Target, a bacterial glycosyl hydrolase family 32 C-terminal domain-containing protein: MPAMPFNQMMTFPCSLHLVTTADGVRLAYRPVREIEAIYKERYCWESQSLEPGKNLLTDISGELFDIAVELEPGTARQFGFNIRNIPIICNWEKKQLSCLDCTASLNTIDGTIRIRILVDRTSIEIFGNDGIVYMPIGTILPHNNRSLSIFTAGGYVSIRHLEVRTLNSIWP

Starting design, a 73-residue minibinder: GVKEEIKQILKEEQEEASKSKRRDYLFVRIYEDDDDDDTITVYALLVFRREGESPKEIEKRGKRILKRFLRRR

Modelled complex:
Amino acid sequence: MPAMPFNQMMTFPCSLHLVTTADGVRLAYRPVREIEAIYKERYCWESQSLEPGKNLLTDISGELFDIAVELEPGTARQFGFNIRNIPIICNWEKKQLSCLDCTASLNTIDGTIRIRILVDRTSIEIFGNDGIVYMPIGTILPHNNRSLSIFTAGGYVSIRHLEVRTLNSIWP
Amino acid sequence: GVKEEIKQILKEEQEEASKSKRRDYLFVRIYEDDDDDDTITVYALLVFRREGESPKEIEKRGKRILKRFLRRR
């Protein structure tokens, strides 16, 4: 494997919590608050309708991100992000979150879905519904791609809150 | 208690992860149990496959790295 830089060994730390759900007790993964120390730029939207062909994130580029969204599925069949040319897709018909070759079940809670995505040089970590769904992914992200977009297909989604933070590197 | 239940679940998740369809890497978990706090902190260590390395060899190498991280504290 050519990806031997020191940054490829560890993800962001998480605190672990036992959470009672309708399906029993689950382990939730939540990023530690210390990530706030490396926040840089902040972009925020409230109460937006996202339609097919639209992208709220056209003015944002970067290498490292902390993305948080709370939404209602609306009439869409799919909702997702493209992050440095890697798609993250929520399929509402299948109730499935997917990225690369990884999938997980993702259901609405009280009509909403919450997703948080942490993007590092060699990893994408996806947290569904406050960490009840945790999908960490190792991948080498192309350093020359800084693009970020959000999309929907088959209809609109109602975004209650969307926040994108770019992150500072804390590695020398 | 709650911390022991979390540790047991983590052990089970690591065993399941060793069966992962993702062949390019394996997640190895490092946890930190703060005696003065009710929290357990976990790091997900991504251990990328070296050419010719089996899943068992990846896991063994990751556990060595994990032990090294734990000793540095």
């Amino acid at each position: 494997m050519p990806a031997m830089p020191f940054n490829q060994m560890m993800t962001f730390p998480c605190s672990l919590h036992l959470v009672t759900t309708a399906d029993g007790v689950r382990l939730a993964y939540r990023p530690v608050r210390e990530i706030e120390a490396i926040y840089k730029e902040r972009y925020c939207w409230e109460s937006q309708s996202l339609e097919p062909g639209k992208n709220l994130l056209t003015d944002i580029s970067g290498e490292l991100f902390d993305i948080a969204v709370e939404l209602e599925p609306g009439t869409a069949r799919q909702f997702g992000f493209n992050i440095r040319n890697i798609p993250i897709i929520c399929n509402w018909e299948k109730k499935q979150l997917s990225c690369l070759d990884c999938t997980a079940s993702l259901n609405t809670i009280d009509g909403t879905i919450r997703i948080r995505i942490l993007v590092d040089r060699t990893s994408i970590e996806i947290f569904g519904n406050d960490g009840i769904v945790y999908m960490p992914i190792g991948t080498i992200l192309p350093h020359n791609n800084r693009s970020l977009s959000i999309f929907t297909a088959g209809g609109y989604v109602s975004i209650r809150h969307l926040e994108v933070r770019t992150l500072n590197s804390i590695w020398p | 208690g709650v911390k022991e239940e979390i540790k047991q679940i983590l052990k089970e998740e690591q065993e399941e992860a060793s069966k992962s369809k993702r062949r390019d890497y394996l997640f190895v978990r490092i946890y930190e149990d703060d005696d003065d706090d009710d929290t357990i902190t976990v790091y997900a260590l991504l251990v990328f496959r070296r050419e010719g390395e089996s899943p068992k060899e990846i896991e063994k190498r990751g556990k060595r790295i994990l032990k090294r991280f734990l000793r540095r504290r």

The binder's second strand paired with the target backbone between Met9 and Leu16. Its first helix covered target Leu16, Leu18 and Leu27, while its first strand lay against target Pro136, Ile137 and Gly138. All structures and binding effects here were computed, not measured.

## Design 1: T41I

Binder Thr41, in the second strand, rested against target Pro13. T41I was predicted to favor binding, and this became the best design so far. Isoleucine kept that contact and added target Cys14 and Ser15, so its larger nonpolar side chain probably covered the paired strand better. Elsewhere, binder Arg29 lost its hydrogen bond to target Tyr29.

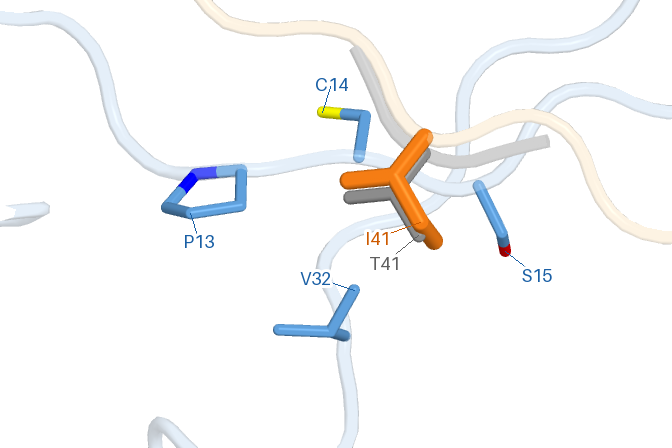
T41I, with the old side chain in gray, the new one in orange, and target Pro13, Cys14, Ser15 and Val32 in blue. Here and below, any dashes link polar atoms that lie close in one sampled model; a bond that most other predictions lack is treated as absent in the text.

## Design 2: R29E+I40T+I41G

Binder Arg29, in the first strand, grazed target Tyr134 and Pro136. Binder Ile40 paired backbones with target Leu16, and Ile41 covered target Pro13 through Ser15. Bearing R29E+I40T+I41G, the binder was predicted to bind less strongly than design 1.

The pose changed. Thr40 touched target Leu16 and His17, but Glu29 and Gly41 made no consistent contact. Removing both isoleucines may have loosened the strand, though the charge reversal could also have contributed.

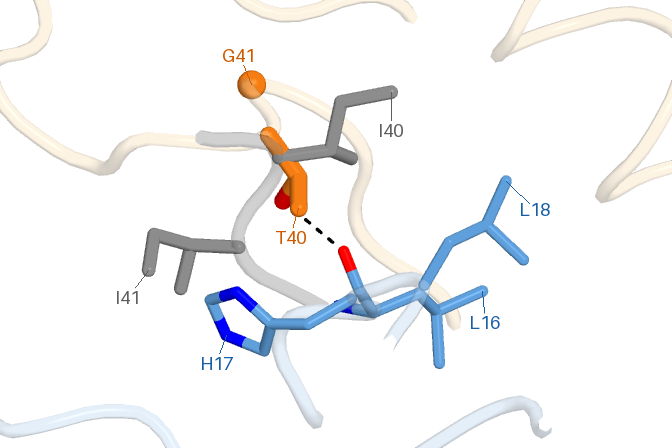
I40T and I41G near target Leu16, His17 and Leu18, with the old binder overlaid on the new pose.

## Design 3: F27N

Binder Phe27, in the first strand, lay against target Thr11, Pro136 and Ile137. With F27N, the binder was expected to bind far less avidly than design 1. Asparagine only brushed Pro136, suggesting that a small polar amide could not replace the ring's broad nonpolar surface.

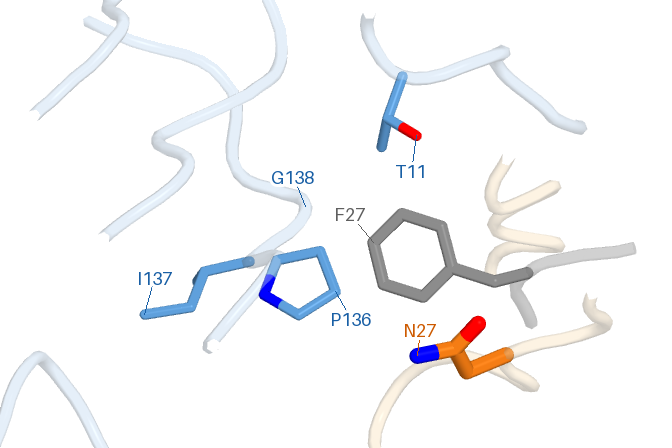
F27N beside target Thr11, Pro136, Ile137 and Gly138.

## Design 4: Y25S

On the same strand, binder Tyr25 covered target Ile137 and Gly138. In the prediction, the Y25S variant looked like a worse binder than design 1. Serine kept just a glancing contact with Gly138 and was probably too short to span this patch.

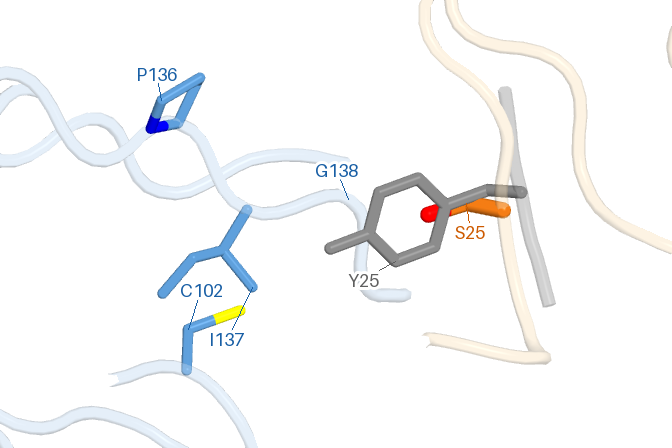
Y25S near target Cys102, Pro136, Ile137 and Gly138.

## Design 5: E13Y

Binder Glu13, in the first helix, hydrogen-bonded to target Tyr29. Modelling E13Y gave severely impaired binding relative to design 1. The binder could not be placed reliably, so the new contacts were unknown. A bulky ring may have been a poor replacement for a flexible hydrogen-bond acceptor.

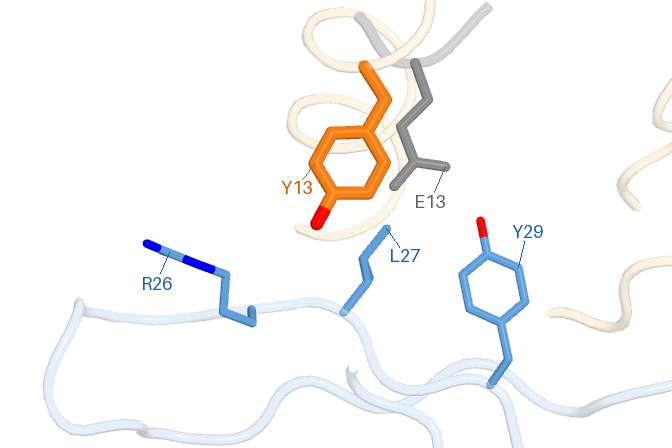
E13Y with target Arg26, Leu27 and Tyr29.

## Design 6: I9M+V42S+F48Y

Binder Ile9, in the first helix, touched target Leu27. In the binder's second strand, Val42 met target Leu16 and Tyr29, and Phe48 met target Thr122 and Gly138 through Ile140. I9M+V42S+F48Y was predicted to favor binding, replacing design 1 as the best design so far.

Met9 reached target Arg26 as well as Leu27. Ser42 retained backbone pairing with target Cys14 and contact with Tyr29, while Tyr48 only skimmed Ile140. Binder Arg29 gained a hydrogen bond to target Tyr134. That bond or methionine's longer reach may have helped, but no substitution was tested alone.

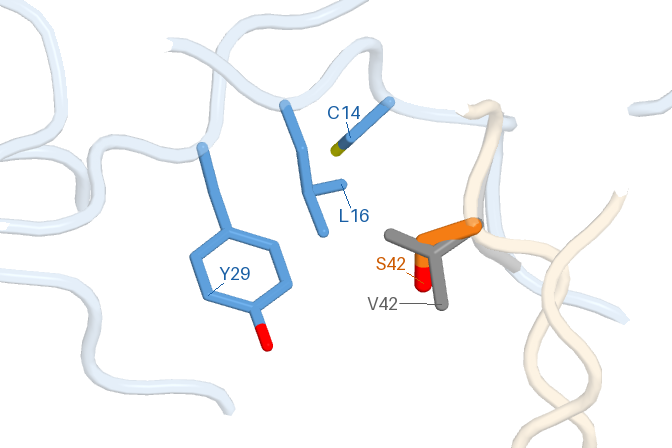
V42S beside target Cys14, Leu16 and Tyr29.

## Design 7: F69Y

Binder Phe69, in the second helix, leaned on target Met10. Bearing F69Y, the binder had about the same predicted strength as design 6, which was retained. Tyrosine kept the contact, and its hydroxyl apparently added little.

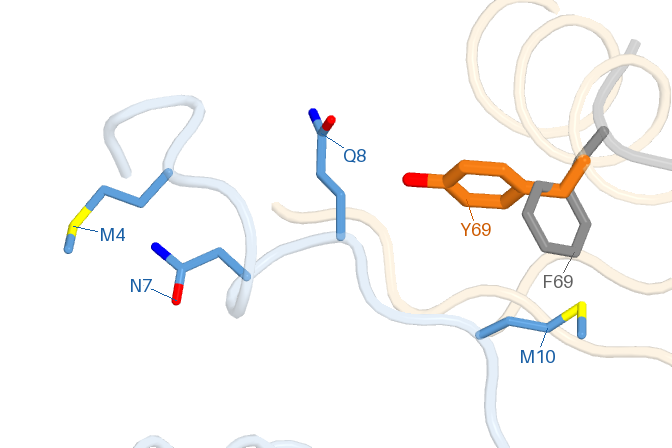
F69Y near target Met4, Asn7, Gln8 and Met10.

## Design 8: I65M

Binder Ile65, also in the second helix, had no lasting target contact. With I65M, the binder was expected to bind about as avidly as design 6, and the substitution was dropped. Methionine just reached target Gln8, probably too lightly to matter.

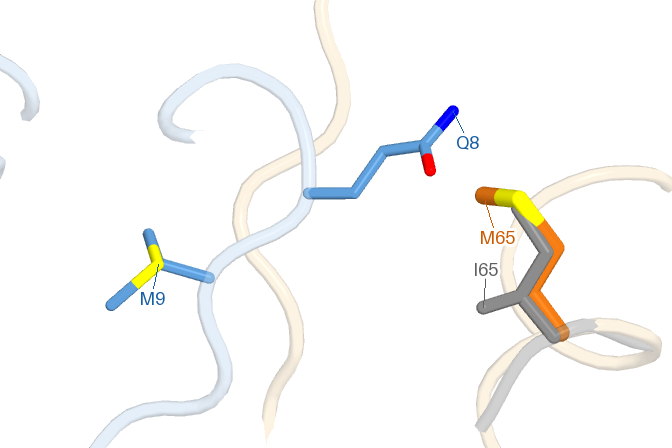
I65M near target Gln8 and Met9.

## Design 9: R23H

Binder Arg23, in a loop, formed a salt bridge with target Asp101. As modelled, the R23H variant looked neither better nor worse than design 6, so arginine stayed. Histidine made no persistent contact, suggesting that the bridge contributed little, as is common for charge pairs exposed to water.

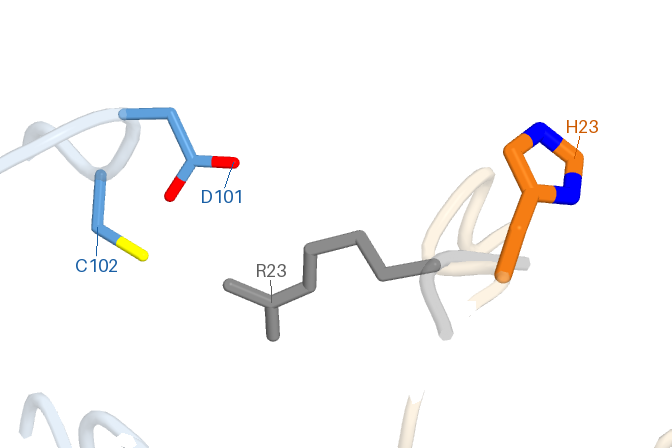
R23H near target Asp101 and Cys102.

## Design 10: E5R+I6L+R29A

In the binder's first helix, Glu5 touched target Leu18, and Ile6 sat among target Leu16, Leu18 and Leu27. Binder Arg29 hydrogen-bonded to target Tyr134. Modelling E5R+I6L+R29A gave greatly impaired binding compared with design 6.

Arg5 added target Val25, Leu6 traded target Leu27 for His17, and Ala29 lost contact. Binder Phe27 also came away from target Thr11, Ile137 and Gly138. Altered helix packing and a less engaged first strand were both plausible causes, and could not be separated.

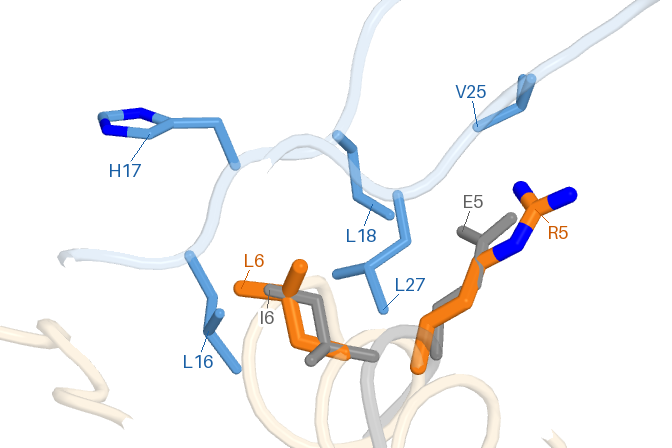
I6L and E5R beside target Leu16, His17, Leu18, Val25 and Leu27.

## Design 11: E5A+I6H+L66V

Binder Glu5 and Ile6 lay on the same target leucines, while Leu66, in the second helix, touched target Met10. E5A+I6H+L66V was predicted to strongly disfavor binding relative to design 6.

Ala5 scarcely reached target Leu18, His6 kept only Leu27, and Val66 made no regular contact. Polar histidine probably suited the leucine patch poorly, although the two shortened side chains may have shared the blame.

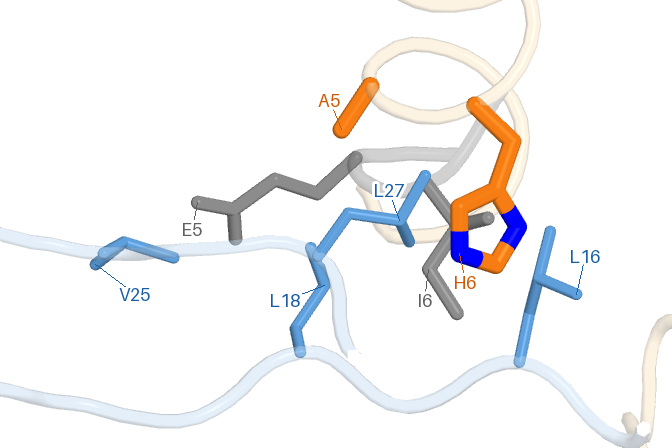
I6H and E5A beside target Leu16, Leu18, Val25 and Leu27.

## Design 12: A44G

Binder Ala44, in the second strand, hydrogen-bonded through its backbone to target Thr11. Bearing A44G, the binder was predicted to bind more strongly than design 6 and became the best design so far.

Glycine kept the same bonds, so local contacts did not explain the gain. Binder Leu10 and Glu13 settled against target Tyr29, Phe27 shifted from target Ile137 and Gly138 to Tyr134, and Arg29 lost its bond to Tyr134. Removing the methyl group may have let the binder reseat.

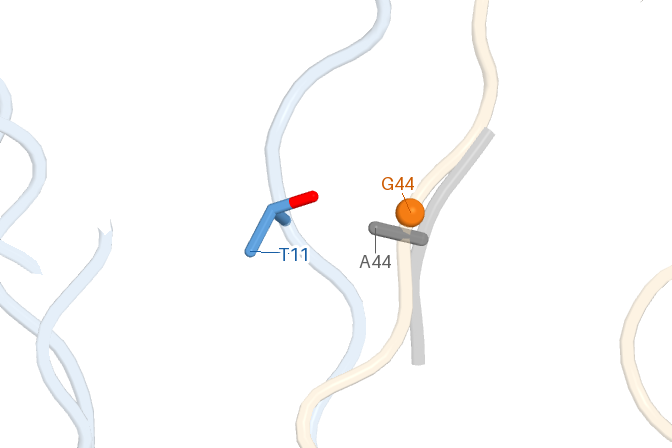
A44G beside target Thr11.

## Design 13: T39S

Binder Thr39, early in the second strand, made no consistent target contact. With T39S, the binder was expected to bind about as avidly as design 12, which was kept. Serine did not engage the target either, likely explaining the tolerance.

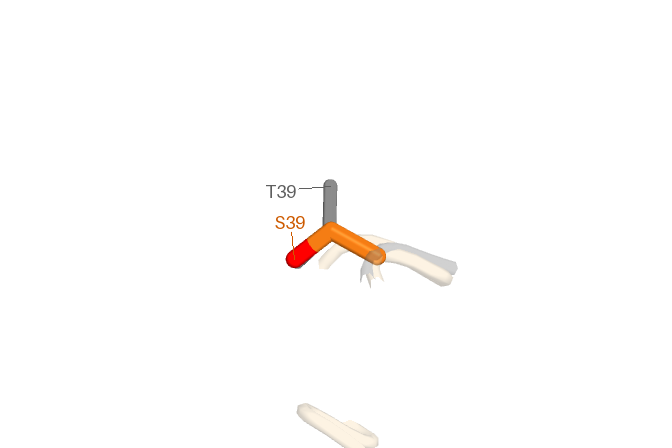
T39S, with no target residue close enough to draw.

## Design 14: S42R

Binder Ser42 hydrogen-bonded to the backbone of target Cys14 and touched Leu16. In the prediction, the S42R variant looked like a far worse binder than design 12.

Arginine kept the strand pairing and added hydrogen bonds to target Tyr134 and the Phe12 backbone, but binder Arg29 lost the bond to target Tyr29 that it had in design 12. The extra contacts did not explain the drop. Fitting a long, charged side chain here may have cost more than they returned.

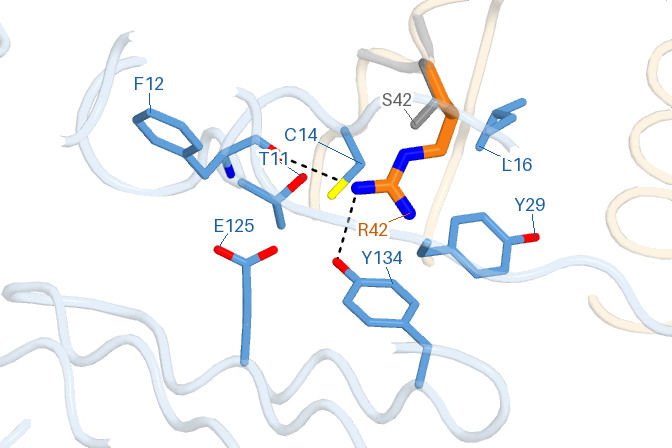
S42R among target Phe12, Cys14, Leu16, Tyr29 and Tyr134.

## Design 15: Q8E

Binder Gln8, in the first helix, had no stable contact with the target. Modelling Q8E gave essentially unaltered binding, so design 12 stood. Glutamate also stayed clear, presumably leaving its charge too distant to matter.

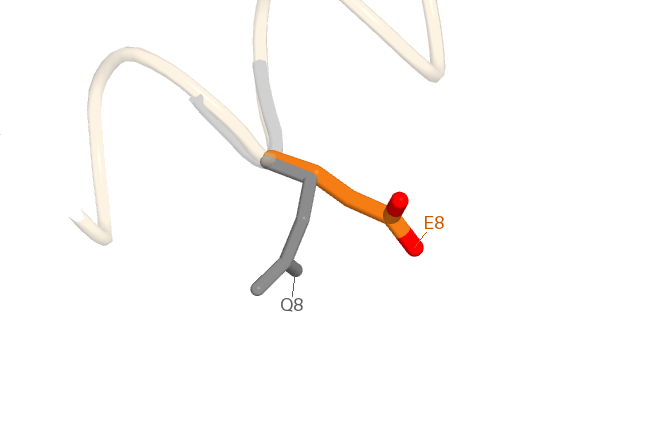
Q8E, with no target residue near enough to show.

## Design 16: F69W

Binder Phe69 still rested on target Met10. F69W had a roughly neutral predicted influence on binding relative to design 12 and was not kept. Tryptophan touched target Met1 as well as Met10, but as with tyrosine, enlarging the aromatic side chain seemed to add little.

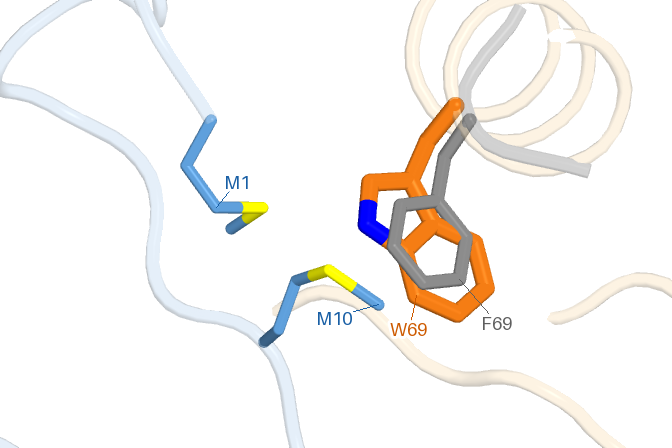
F69W beside target Met1 and Met10.

## The resulting binder and what this target wants

The overall best was design 12, carrying I9M+T41I+V42S+A44G+F48Y, and it was predicted to bind far better than the start.

Final sequence: GVKEEIKQMLKEEQEEASKSKRRDYLFVRIYEDDDDDDTIISYGLLVYRREGESPKEIEKRGKRILKRFLRRR

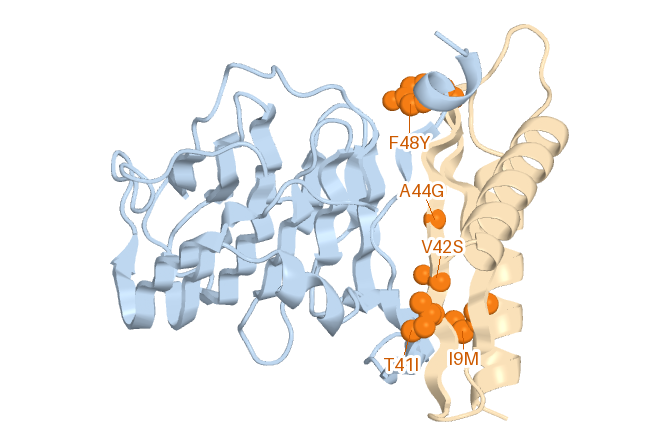
The final complex, with the target in pale blue, the binder in pale orange and side chains that differ from the start as orange spheres.

The predictions favored a binder strand whose positions 40, 42, 44, 46 and 48 paired with target Leu16, Cys14, Thr11, Met9 and Asn7, respectively. Along it, they preferred isoleucine at 41, glycine at 44 and a compact residue at 42.

On one flank, they favored nonpolar binder residues at 6, 9 and 10 over the target's leucines, with Glu13 bonding to target Tyr29. On the other, they favored aromatic rings at binder 25 and 27 against target Pro136 through Gly138. Binder position 69 accepted every aromatic tried, and 8, 23, 39 and 65 tolerated their substitutions.

The predictions argued against small polar residues at binder 25 or 27, tyrosine at 13 and arginine at 42. Replacing binder Ile6 or Arg29 also looked risky, though that evidence came only from combined substitutions.